The target is a helix-turn-helix protein from Enterobacterales, possibly one domain of a larger chain. The binding site is mostly helical, with aliphatic and aromatic side chains lying among charged ones.

Target sequence: MTTLSERLKEERNRLGLNQTDFGSLAGVGKTTQINYESGSRTPSADYLAAIFKHGVDIQYIVTGIAAKKVCEREPIDAVLFLKVIDALEKLASDSKKRWPTQYLATTALRVYNFLIKEETVDSEKIERLLQLVVNN

Starting design, an 82-residue minibinder: SIYERYERRIDNARTPDEYEIVLSDLMRVVARVEEEAKTSPEARRLFPRLEQLLAKGMIKFIHAIQAELAARDAAGGLANNN

Predicted starting complex, target first:
Amino acid sequence: MTTLSERLKEERNRLGLNQTDFGSLAGVGKTTQINYESGSRTPSADYLAAIFKHGVDIQYIVTGIAAKKVCEREPIDAVLFLKVIDALEKLASDSKKRWPTQYLATTALRVYNFLIKEETVDSEKIERLLQLVVNN
Amino acid sequence: SIYERYERRIDNARTPDEYEIVLSDLMRVVARVEEEAKTSPEARRLFPRLEQLLAKGMIKFIHAIQAELAARDAAGGLANNN
Repeated sequence: MTTLSERLKEERNRLGLNQTDFGSLAGVGKTTQINYESGSRTPSADYLAAIFKHGVDIQYIVTGIAAKKVCEREPIDAVLFLKVIDALEKLASDSKKRWPTQYLATTALRVYNFLIKEETVDSEKIERLLQLVVNN
Repeated sequence: SIYERYERRIDNARTPDEYEIVLSDLMRVVARVEEEAKTSPEARRLFPRLEQLLAKGMIKFIHAIQAELAARDAAGGLANNN
């Protein structure tokens, strides 16, 4: 079983990008990218959302289970994903728990994938729901 | 009542898949009641209660996902993070 950092390197190699160019997709420098790929630093939710927009399989990176090729079609999905992350971080803080990044990201992906399947809920309604979740 | 029916279903759900089914149904009901609230005083009173119930259900869904991940982690060695 590979680690998150190893799968991140695999995805970079799949796209044919060096660490400088790959890191620039998310606004991070080469040193930060090296640290992510070595496992000495854990990627942030902002980083994952940014590379997602450029065709990186973040489900695979986080879970080890490859996604279908969905990420090419959804320009606003990173914003929703970040809102889900923010809501989950608030819940973790309220429960006085420190969730590992991998748990946070995997949970956020599951919640995100549920929300985008629901055709009856637009982004305003989803944001309203996430605010209610945070305040409870 | 609609509120009590969905409250009971949420309280009885256990796995993430079970919560997804209940929440999918409830989201459709909430959307319908929100539309009815434009013209019906009864729907207008009901809508915010159903929204709160939906939020409660979502929190339980999140916790069920976390519990499933923790169980998988205990079986596969992922649970001991700092």

The binder meets the site with its second and third helices. All structures and outcomes here are computed, with binding judged by scoring predicted complexes and never measured. Each step mutates the best design so far, called the reference, and is compared with it. Mutations are always in the binder, and residues numbered above 82 always belong to the target.

## Step 1

What does Ser24→Arg + Ala55→Asp do to the starting design?

Result: The modelled interface deteriorates sharply. Ser24, in helix 2, hydrogen-bonds to the target's Glu118; arginine makes a salt bridge there and also engages Phe114. Ala55, in helix 3, rests against the target's Leu132 and Val133; aspartate keeps Leu132 and hydrogen-bonds to Asn136 and the Val133 backbone. Nearby, the binder's Gln52, Met58 and Ile59 lose contacts. Burying a charge against hydrophobic residues may cost more than the new bonds repay.

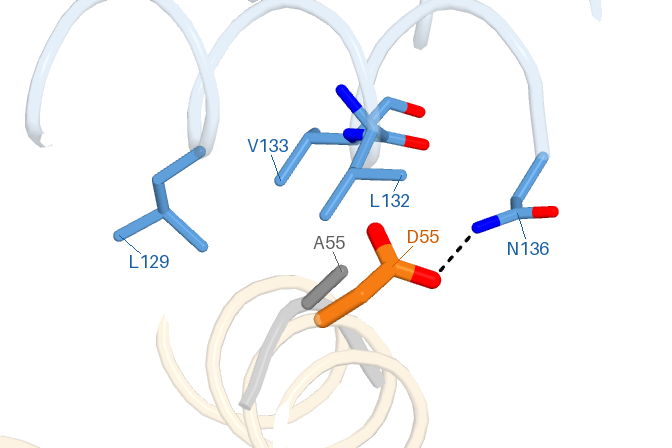
Ala55→Asp beside target Leu132, Val133 and Asn136, with the old side chain gray, the new one orange and target residues blue. These views use one predicted model apiece and draw its polar contacts as dashes; the text follows the consensus of the predictions, so the two can differ.

## Step 2

How does the binder fare with Glu20→Tyr + Gln52→Lys?

Result: It is a far poorer predicted binder, and cannot be placed reliably on the target. In the reference, Glu20 of helix 2 forms a salt bridge with the target's Arg110 and lies against Phe114, while Gln52 hydrogen-bonds to Asn136. Tyrosine cannot supply Glu20's negative charge, a plausible cause, though the lysine may contribute.

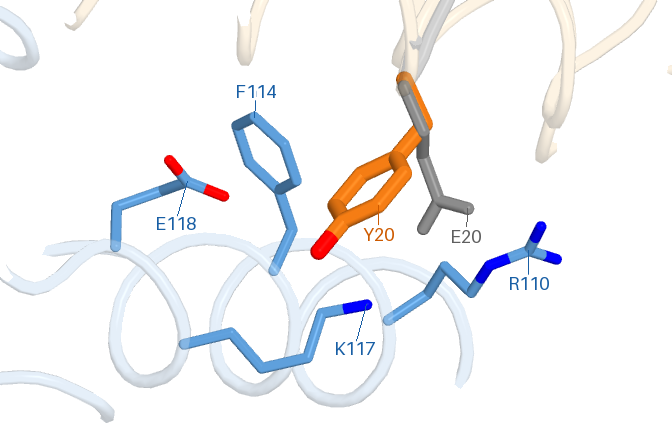
Glu20→Tyr near target Arg110 and Phe114, with the variant overlaid on the reference pose.

## Step 3

What follows from Glu34→Arg + Glu68→Asp?

Result: The variant is predicted to bind much more weakly, with no dependable binding mode. Glu34, in helix 2, pairs with the target's Lys125 and Arg128, so arginine would set a positive charge against positive neighbors. Glu68, in helix 3, pairs with Arg110; aspartate keeps the charge but shortens the reach.

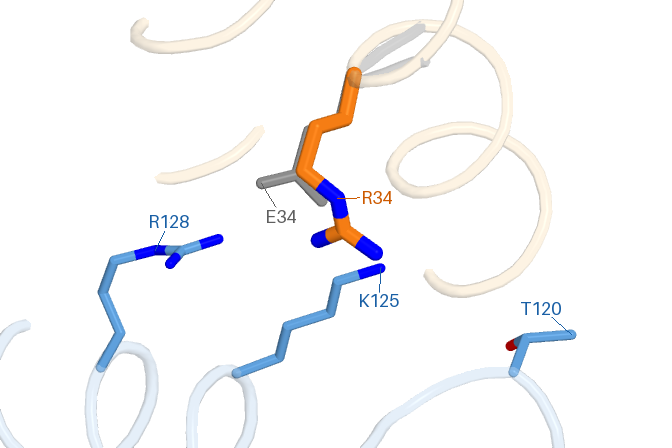
Glu34→Arg near target Lys125 and Arg128, superposed on the reference pose.

## Step 4

Where does Glu20→Lys + Asp73→Leu leave the design?

Result: It is greatly inferior by the score, and its position is uncertain. Lysine would turn Glu20's attraction to the target's Arg110 into repulsion. Asp73, late in helix 3, touches and hydrogen-bonds to the target's Tyr103, and leucine cannot make that bond.

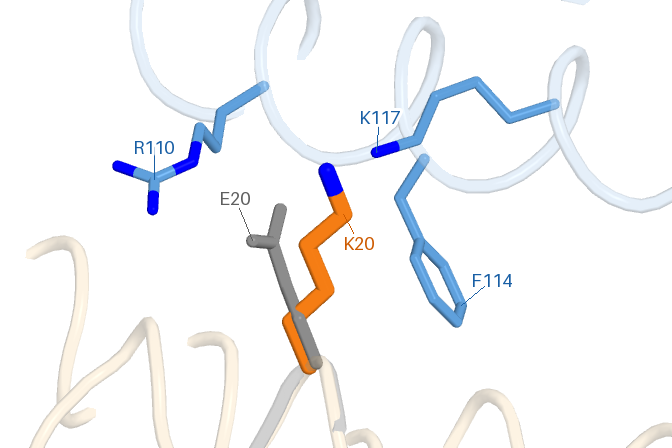
Glu20→Lys near target Arg110 and Phe114, overlaid on the reference pose.

## Step 5

What happens with Glu20→Asp + Met27→Asp?

Result: Predicted binding is far weaker, and no convincing complex emerges. Aspartate at 20 may be too short to reach the target's Arg110. Met27, in helix 2, lies against the target's Phe114, Glu118 and Val121, so aspartate there would put a charge beside both nonpolar groups and another acid.

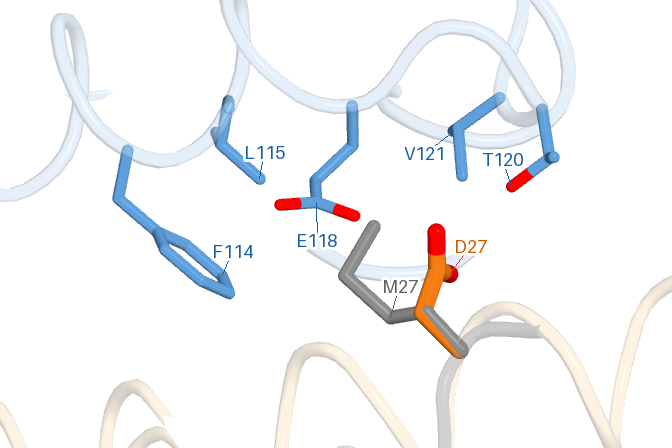
Met27→Asp near target Phe114, Glu118 and Val121, superposed on the reference pose.

## Step 6

How does Glu20→Trp + Leu69→Arg compare with the reference?

Result: The modelled interface deteriorates badly, leaving the arrangement in doubt. Tryptophan offers bulk but no charge for the target's Arg110. Leu69, in helix 3, sits against the target's Tyr103 and Thr106, where a charged arginine probably fits less well than a compact hydrocarbon.

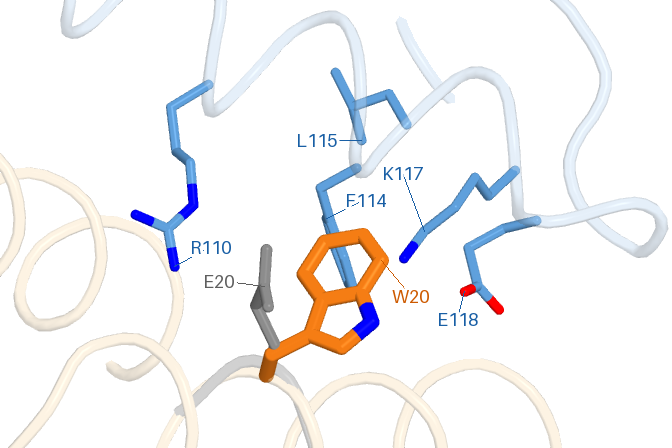
Glu20→Trp near target Arg110 and Phe114, overlaid on the reference pose.

## Step 7

What is the effect of Leu23→Met + Glu51→Arg?

Result: The design becomes a much poorer predicted binder, without a trustworthy placement. Leu23, in helix 2, touches the target's Phe114, and methionine is a fairly mild replacement. Glu51, in helix 3, touches Leu132 and forms a salt bridge with Arg128, making its charge reversal the likelier cause.

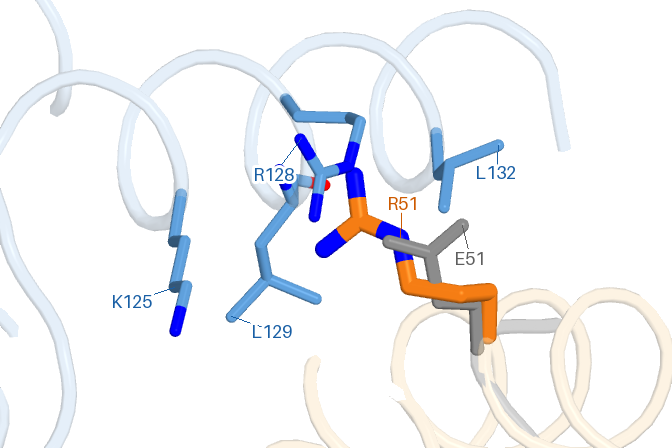
Glu51→Arg near target Arg128 and Leu132, superposed on the reference pose.

## Step 8

What comes of Ile62→Gln + Leu78→Tyr?

Result: This pair is far inferior by the score, and its docking is unresolved. Ile62, midway along helix 3, nestles against the target's Leu88 and Leu91, which offer a polar amide no side-chain partner. Leu78 lies in the binder's tail without a lasting target contact, so suspicion falls mainly on the glutamine.

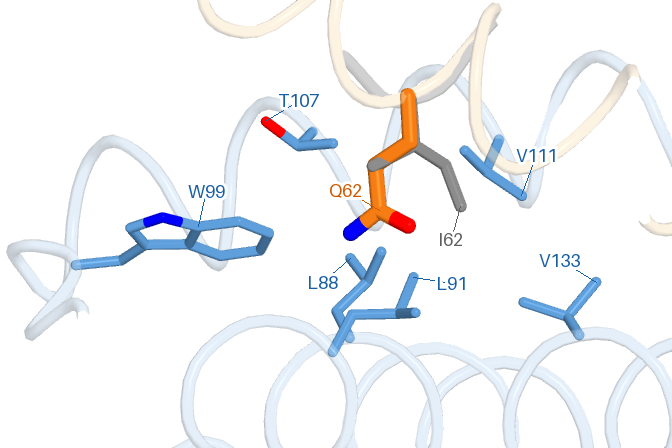
Ile62→Gln near target Leu88 and Leu91, overlaid on the reference pose.

## Step 9

How does the design respond to Pro16→Leu + Met58→Gln?

Result: It is predicted to bind far more weakly and has no reliable orientation. Pro16, at the start of helix 2, touches the target's Arg110, and leucine gives up its rigid ring. Met58, in helix 3, contacts Phe114 and Val133; glutamine is similar in length but probably too polar for such neighbors.

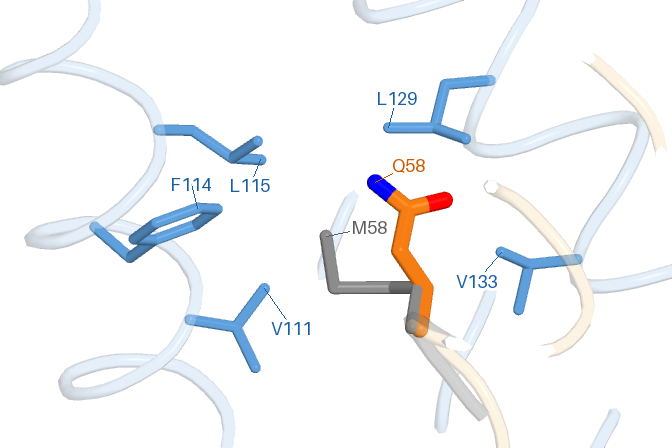
Met58→Gln near target Phe114 and Val133, superposed on the reference pose.

## Step 10

What does Leu69→Asn + Leu78→Trp bring?

Result: The modelled interface deteriorates steeply, and the binder's location is unclear. Asparagine is smaller and more polar than Leu69, so it would probably cover the target's Tyr103 and Thr106 less well. Leu78 has no persistent contact to lose, although an effect of the tryptophan cannot be excluded.

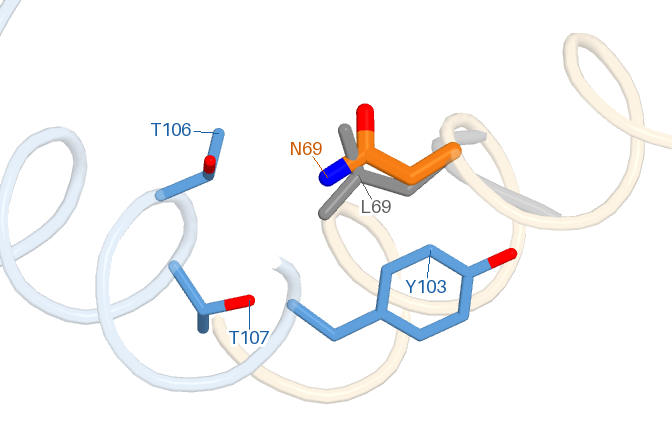
Leu69→Asn near target Tyr103 and Thr106, overlaid on the reference pose.

## Step 11

How does Glu20→Pro + Leu69→His turn out?

Result: It gives a far poorer predicted binder, with no credible fit. Proline removes the charge that pairs with the target's Arg110 and may distort helix 2. Histidine is another relatively polar substitute for the leucine beside Tyr103 and Thr106.

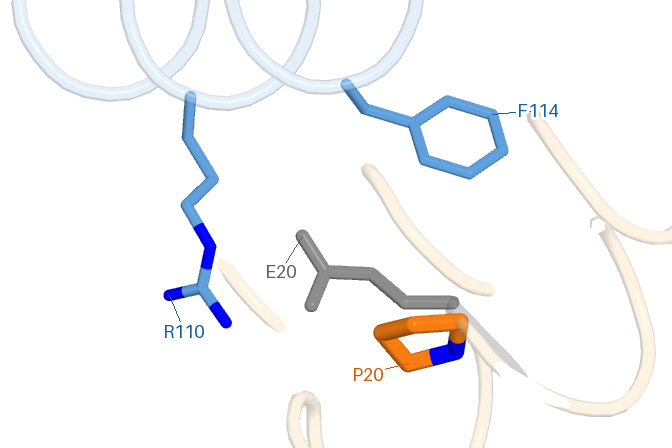
Glu20→Pro near target Arg110 and Phe114, superposed on the reference pose.

## Step 12

What happens when helix 3 carries Ile65→Lys + Glu68→Gly?

Result: Binding is predicted to be much weaker, and the geometry is uncertain. Ile65 lies against the target's Thr107 and Arg110, and Glu68 pairs with that same arginine. The mutations add a positive charge beside Arg110 while removing a negative one, and glycine may also loosen the helix.

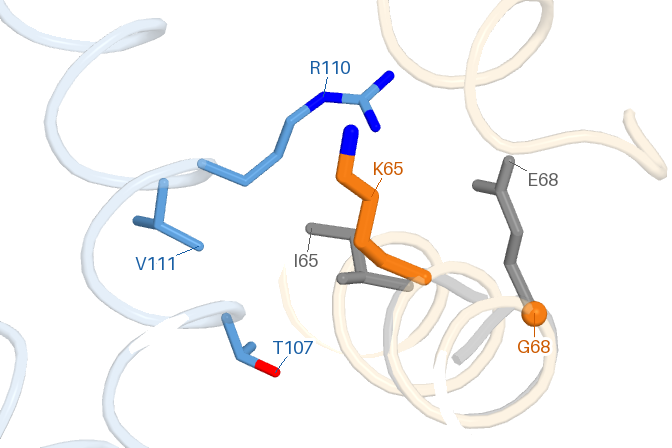
Ile65→Lys + Glu68→Gly near target Thr107 and Arg110, overlaid on the reference pose.

## Step 13

Where does Asp17→Glu + Glu68→Met stand?

Result: It is much inferior by the score and yields no dependable complex. Both original residues, one from each contacting helix, form salt bridges with the target's Arg110. Glutamate at 17 keeps the charge with a longer reach, whereas methionine at 68 discards it and seems the more damaging.

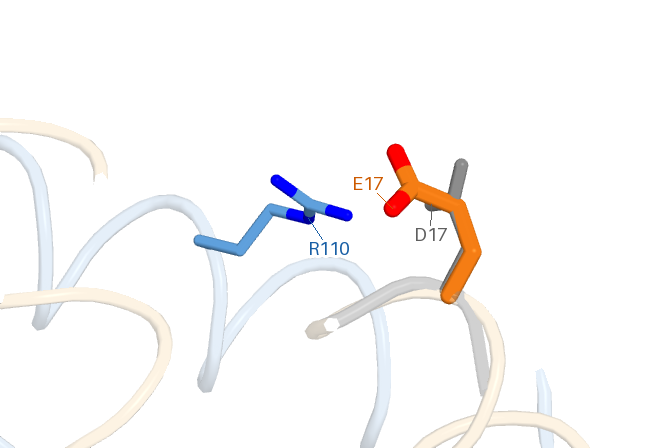
Asp17→Glu near target Arg110, superposed on the reference pose.

## Step 14

What does Leu26→Phe + Ala79→Pro do?

Result: The modelled interface improves, and this variant becomes the reference. Neither position 26, in helix 2, nor 79, in the tail, holds a consistent target contact before or after. Elsewhere, the binder's Ile62 gains contact with the target's Trp99, and Gln52 loses its hydrogen bond to Asn136. The contacts do not explain the gain; an indirect effect on the binder's shape is possible.

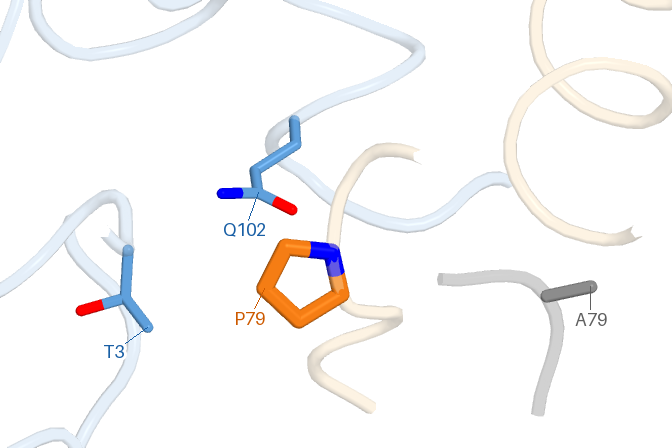
Ala79→Pro with target Thr3 and Gln102, the old binder overlaid on the new pose.

## Step 15

How does the new reference take Ser24→Phe + Glu51→Ile?

Result: It is predicted to bind much more weakly. Phenylalanine touches the target's Phe114, Lys117 and Glu118 but lacks serine's hydrogen bond to Glu118. Isoleucine keeps Leu132 but loses Arg128, salt bridge included. The binder shifts, and its Gln66 loses a bond to the target's Tyr103 backbone. Added hydrophobic surface apparently fails to replace these polar links.

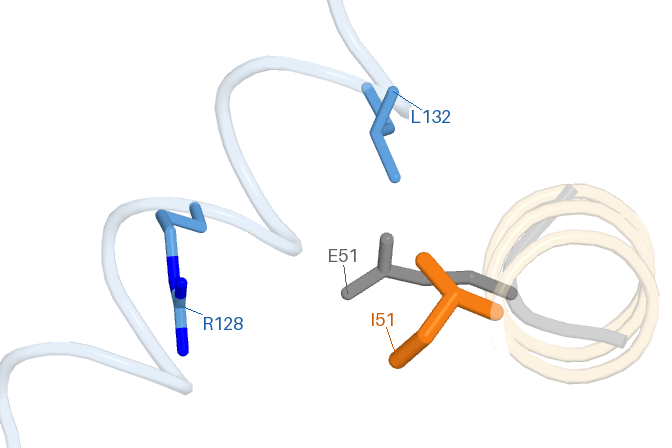
Glu51→Ile beside target Arg128 and Leu132.

## Step 16

What changes with Met27→His + Leu54→Gln?

Result: The variant is about level by the score, so the reference stays. Histidine keeps contact with the target's Glu118 but gives up Phe114 and Val121. Glutamine, in helix 3, touches Leu129 as leucine did. These positions seem to tolerate some uncharged polarity, so Met27's hydrophobic contacts may not be essential.

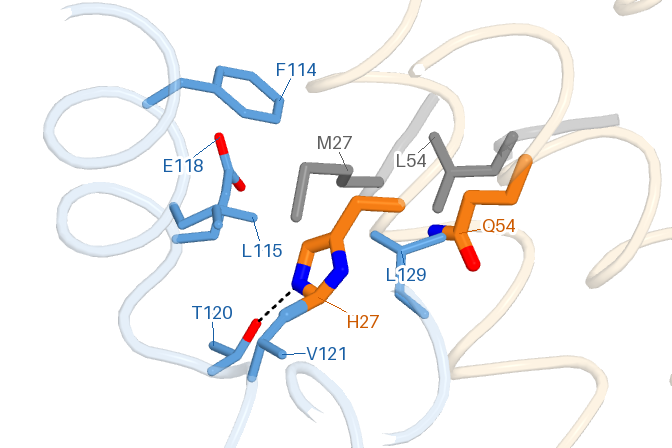
Met27→His + Leu54→Gln with target Phe114, Glu118, Val121 and Leu129.

## Step 17

What is the outcome of Phe61→Tyr + Gln66→Leu, both in helix 3?

Result: The design is a better predicted binder and becomes the reference. Phe61 touches the target's Arg110, Val111 and Phe114, whereas tyrosine retains only Phe114. Leucine at 66 keeps Trp99 and Tyr103 but forfeits glutamine's hydrogen bonds to Thr107 and the Tyr103 backbone. The binder's Pro16 gains contact with Arg110, while Met58 loses Phe114 and Ile62 loses Trp99. A nonpolar side chain may suit the aromatic rings around position 66, but neither mutation is tested alone.

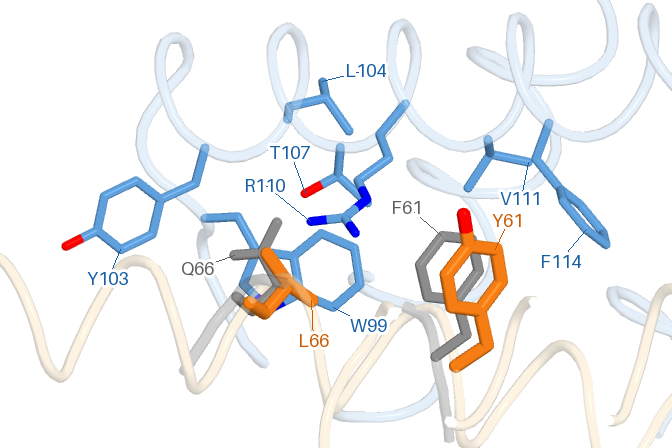
Phe61→Tyr + Gln66→Leu with target Trp99, Tyr103, Thr107 and Phe114.

## Step 18

What about Arg28→His + Ala70→Val?

Result: Predicted binding is essentially unchanged, and the reference is kept. Arg28, in helix 2, only grazes the target's Glu118 and Thr120, while histidine settles against Thr120. In helix 3, valine firms up Ala70's faint contact with Tyr103. The binder's Met27 loses Val121, perhaps offsetting these small additions.

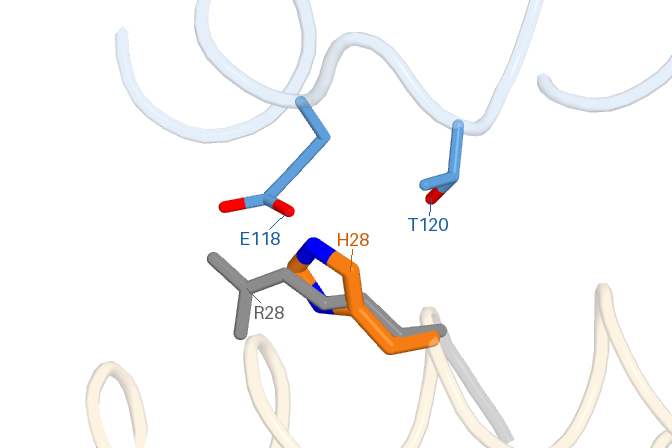
Arg28→His beside target Glu118 and Thr120.

## Step 19

How does Ala55→Phe + Asn80→Met fare?

Result: The modelled interface deteriorates greatly, so the reference stands. Phenylalanine retains alanine's contacts with the target's Leu132 and Val133 and adds Asn136. Position 80, in the tail, has no stable contact either way. The contacts show no loss, but since aspartate at 55 also accompanies a large decline, this spot may have room only for a small side chain.

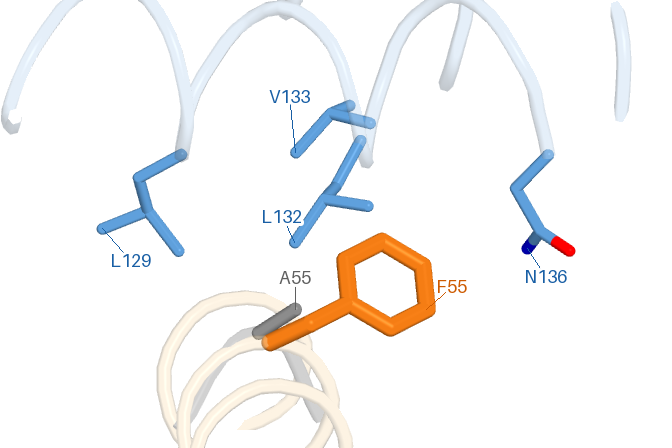
Ala55→Phe beside target Leu132, Val133 and Asn136.

## What the predictions favor

The best design comes from step 17 and carries Leu26→Phe + Phe61→Tyr + Gln66→Leu + Ala79→Pro. It is a far better predicted binder than the start, with a confidently modelled interface.

Final sequence: SIYERYERRIDNARTPDEYEIVLSDFMRVVARVEEEAKTSPEARRLFPRLEQLLAKGMIKYIHAILAELAARDAAGGLPNNN

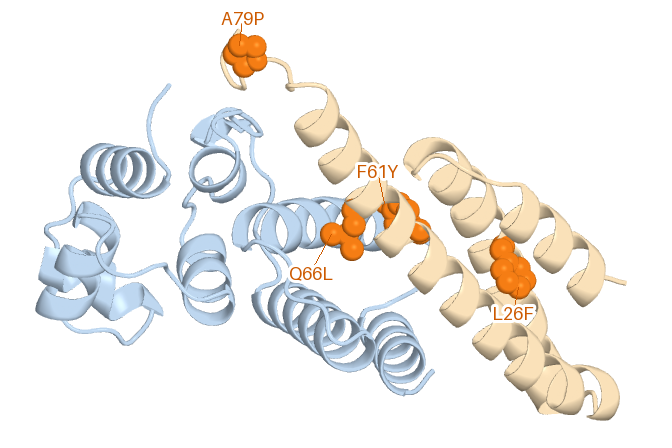
The final complex, with the target pale blue, the binder pale orange and side chains that differ from the start as orange spheres.

Because every step pairs mutations, advice on single positions is inference. The predictions favor acids facing the target's basic residues: Asp17, Glu20 and Glu68 around Arg110, Glu34 by Lys125 and Arg128, and Glu51 by Arg128. Every variant replacing one of these fares far worse, even those swapping one acid for the other.

Between the charges, they favor nonpolar or aromatic binder residues: Leu23 and Tyr61 on the target's Phe114, Met58 by Leu129, Ile62 on Leu88 and Leu91, Ile65 by Thr107, and Leu66 and Leu69 around Tyr103. Small side chains seem best at Ala55 and at Ser24, which hydrogen-bonds to Glu118, while positions 27, 28, 54 and 70 allow some variation. The predictions argue against reversing interface charges, putting polar groups at 58, 62, 65 or 69, and enlarging 24 or 55 simply to reach more of the target.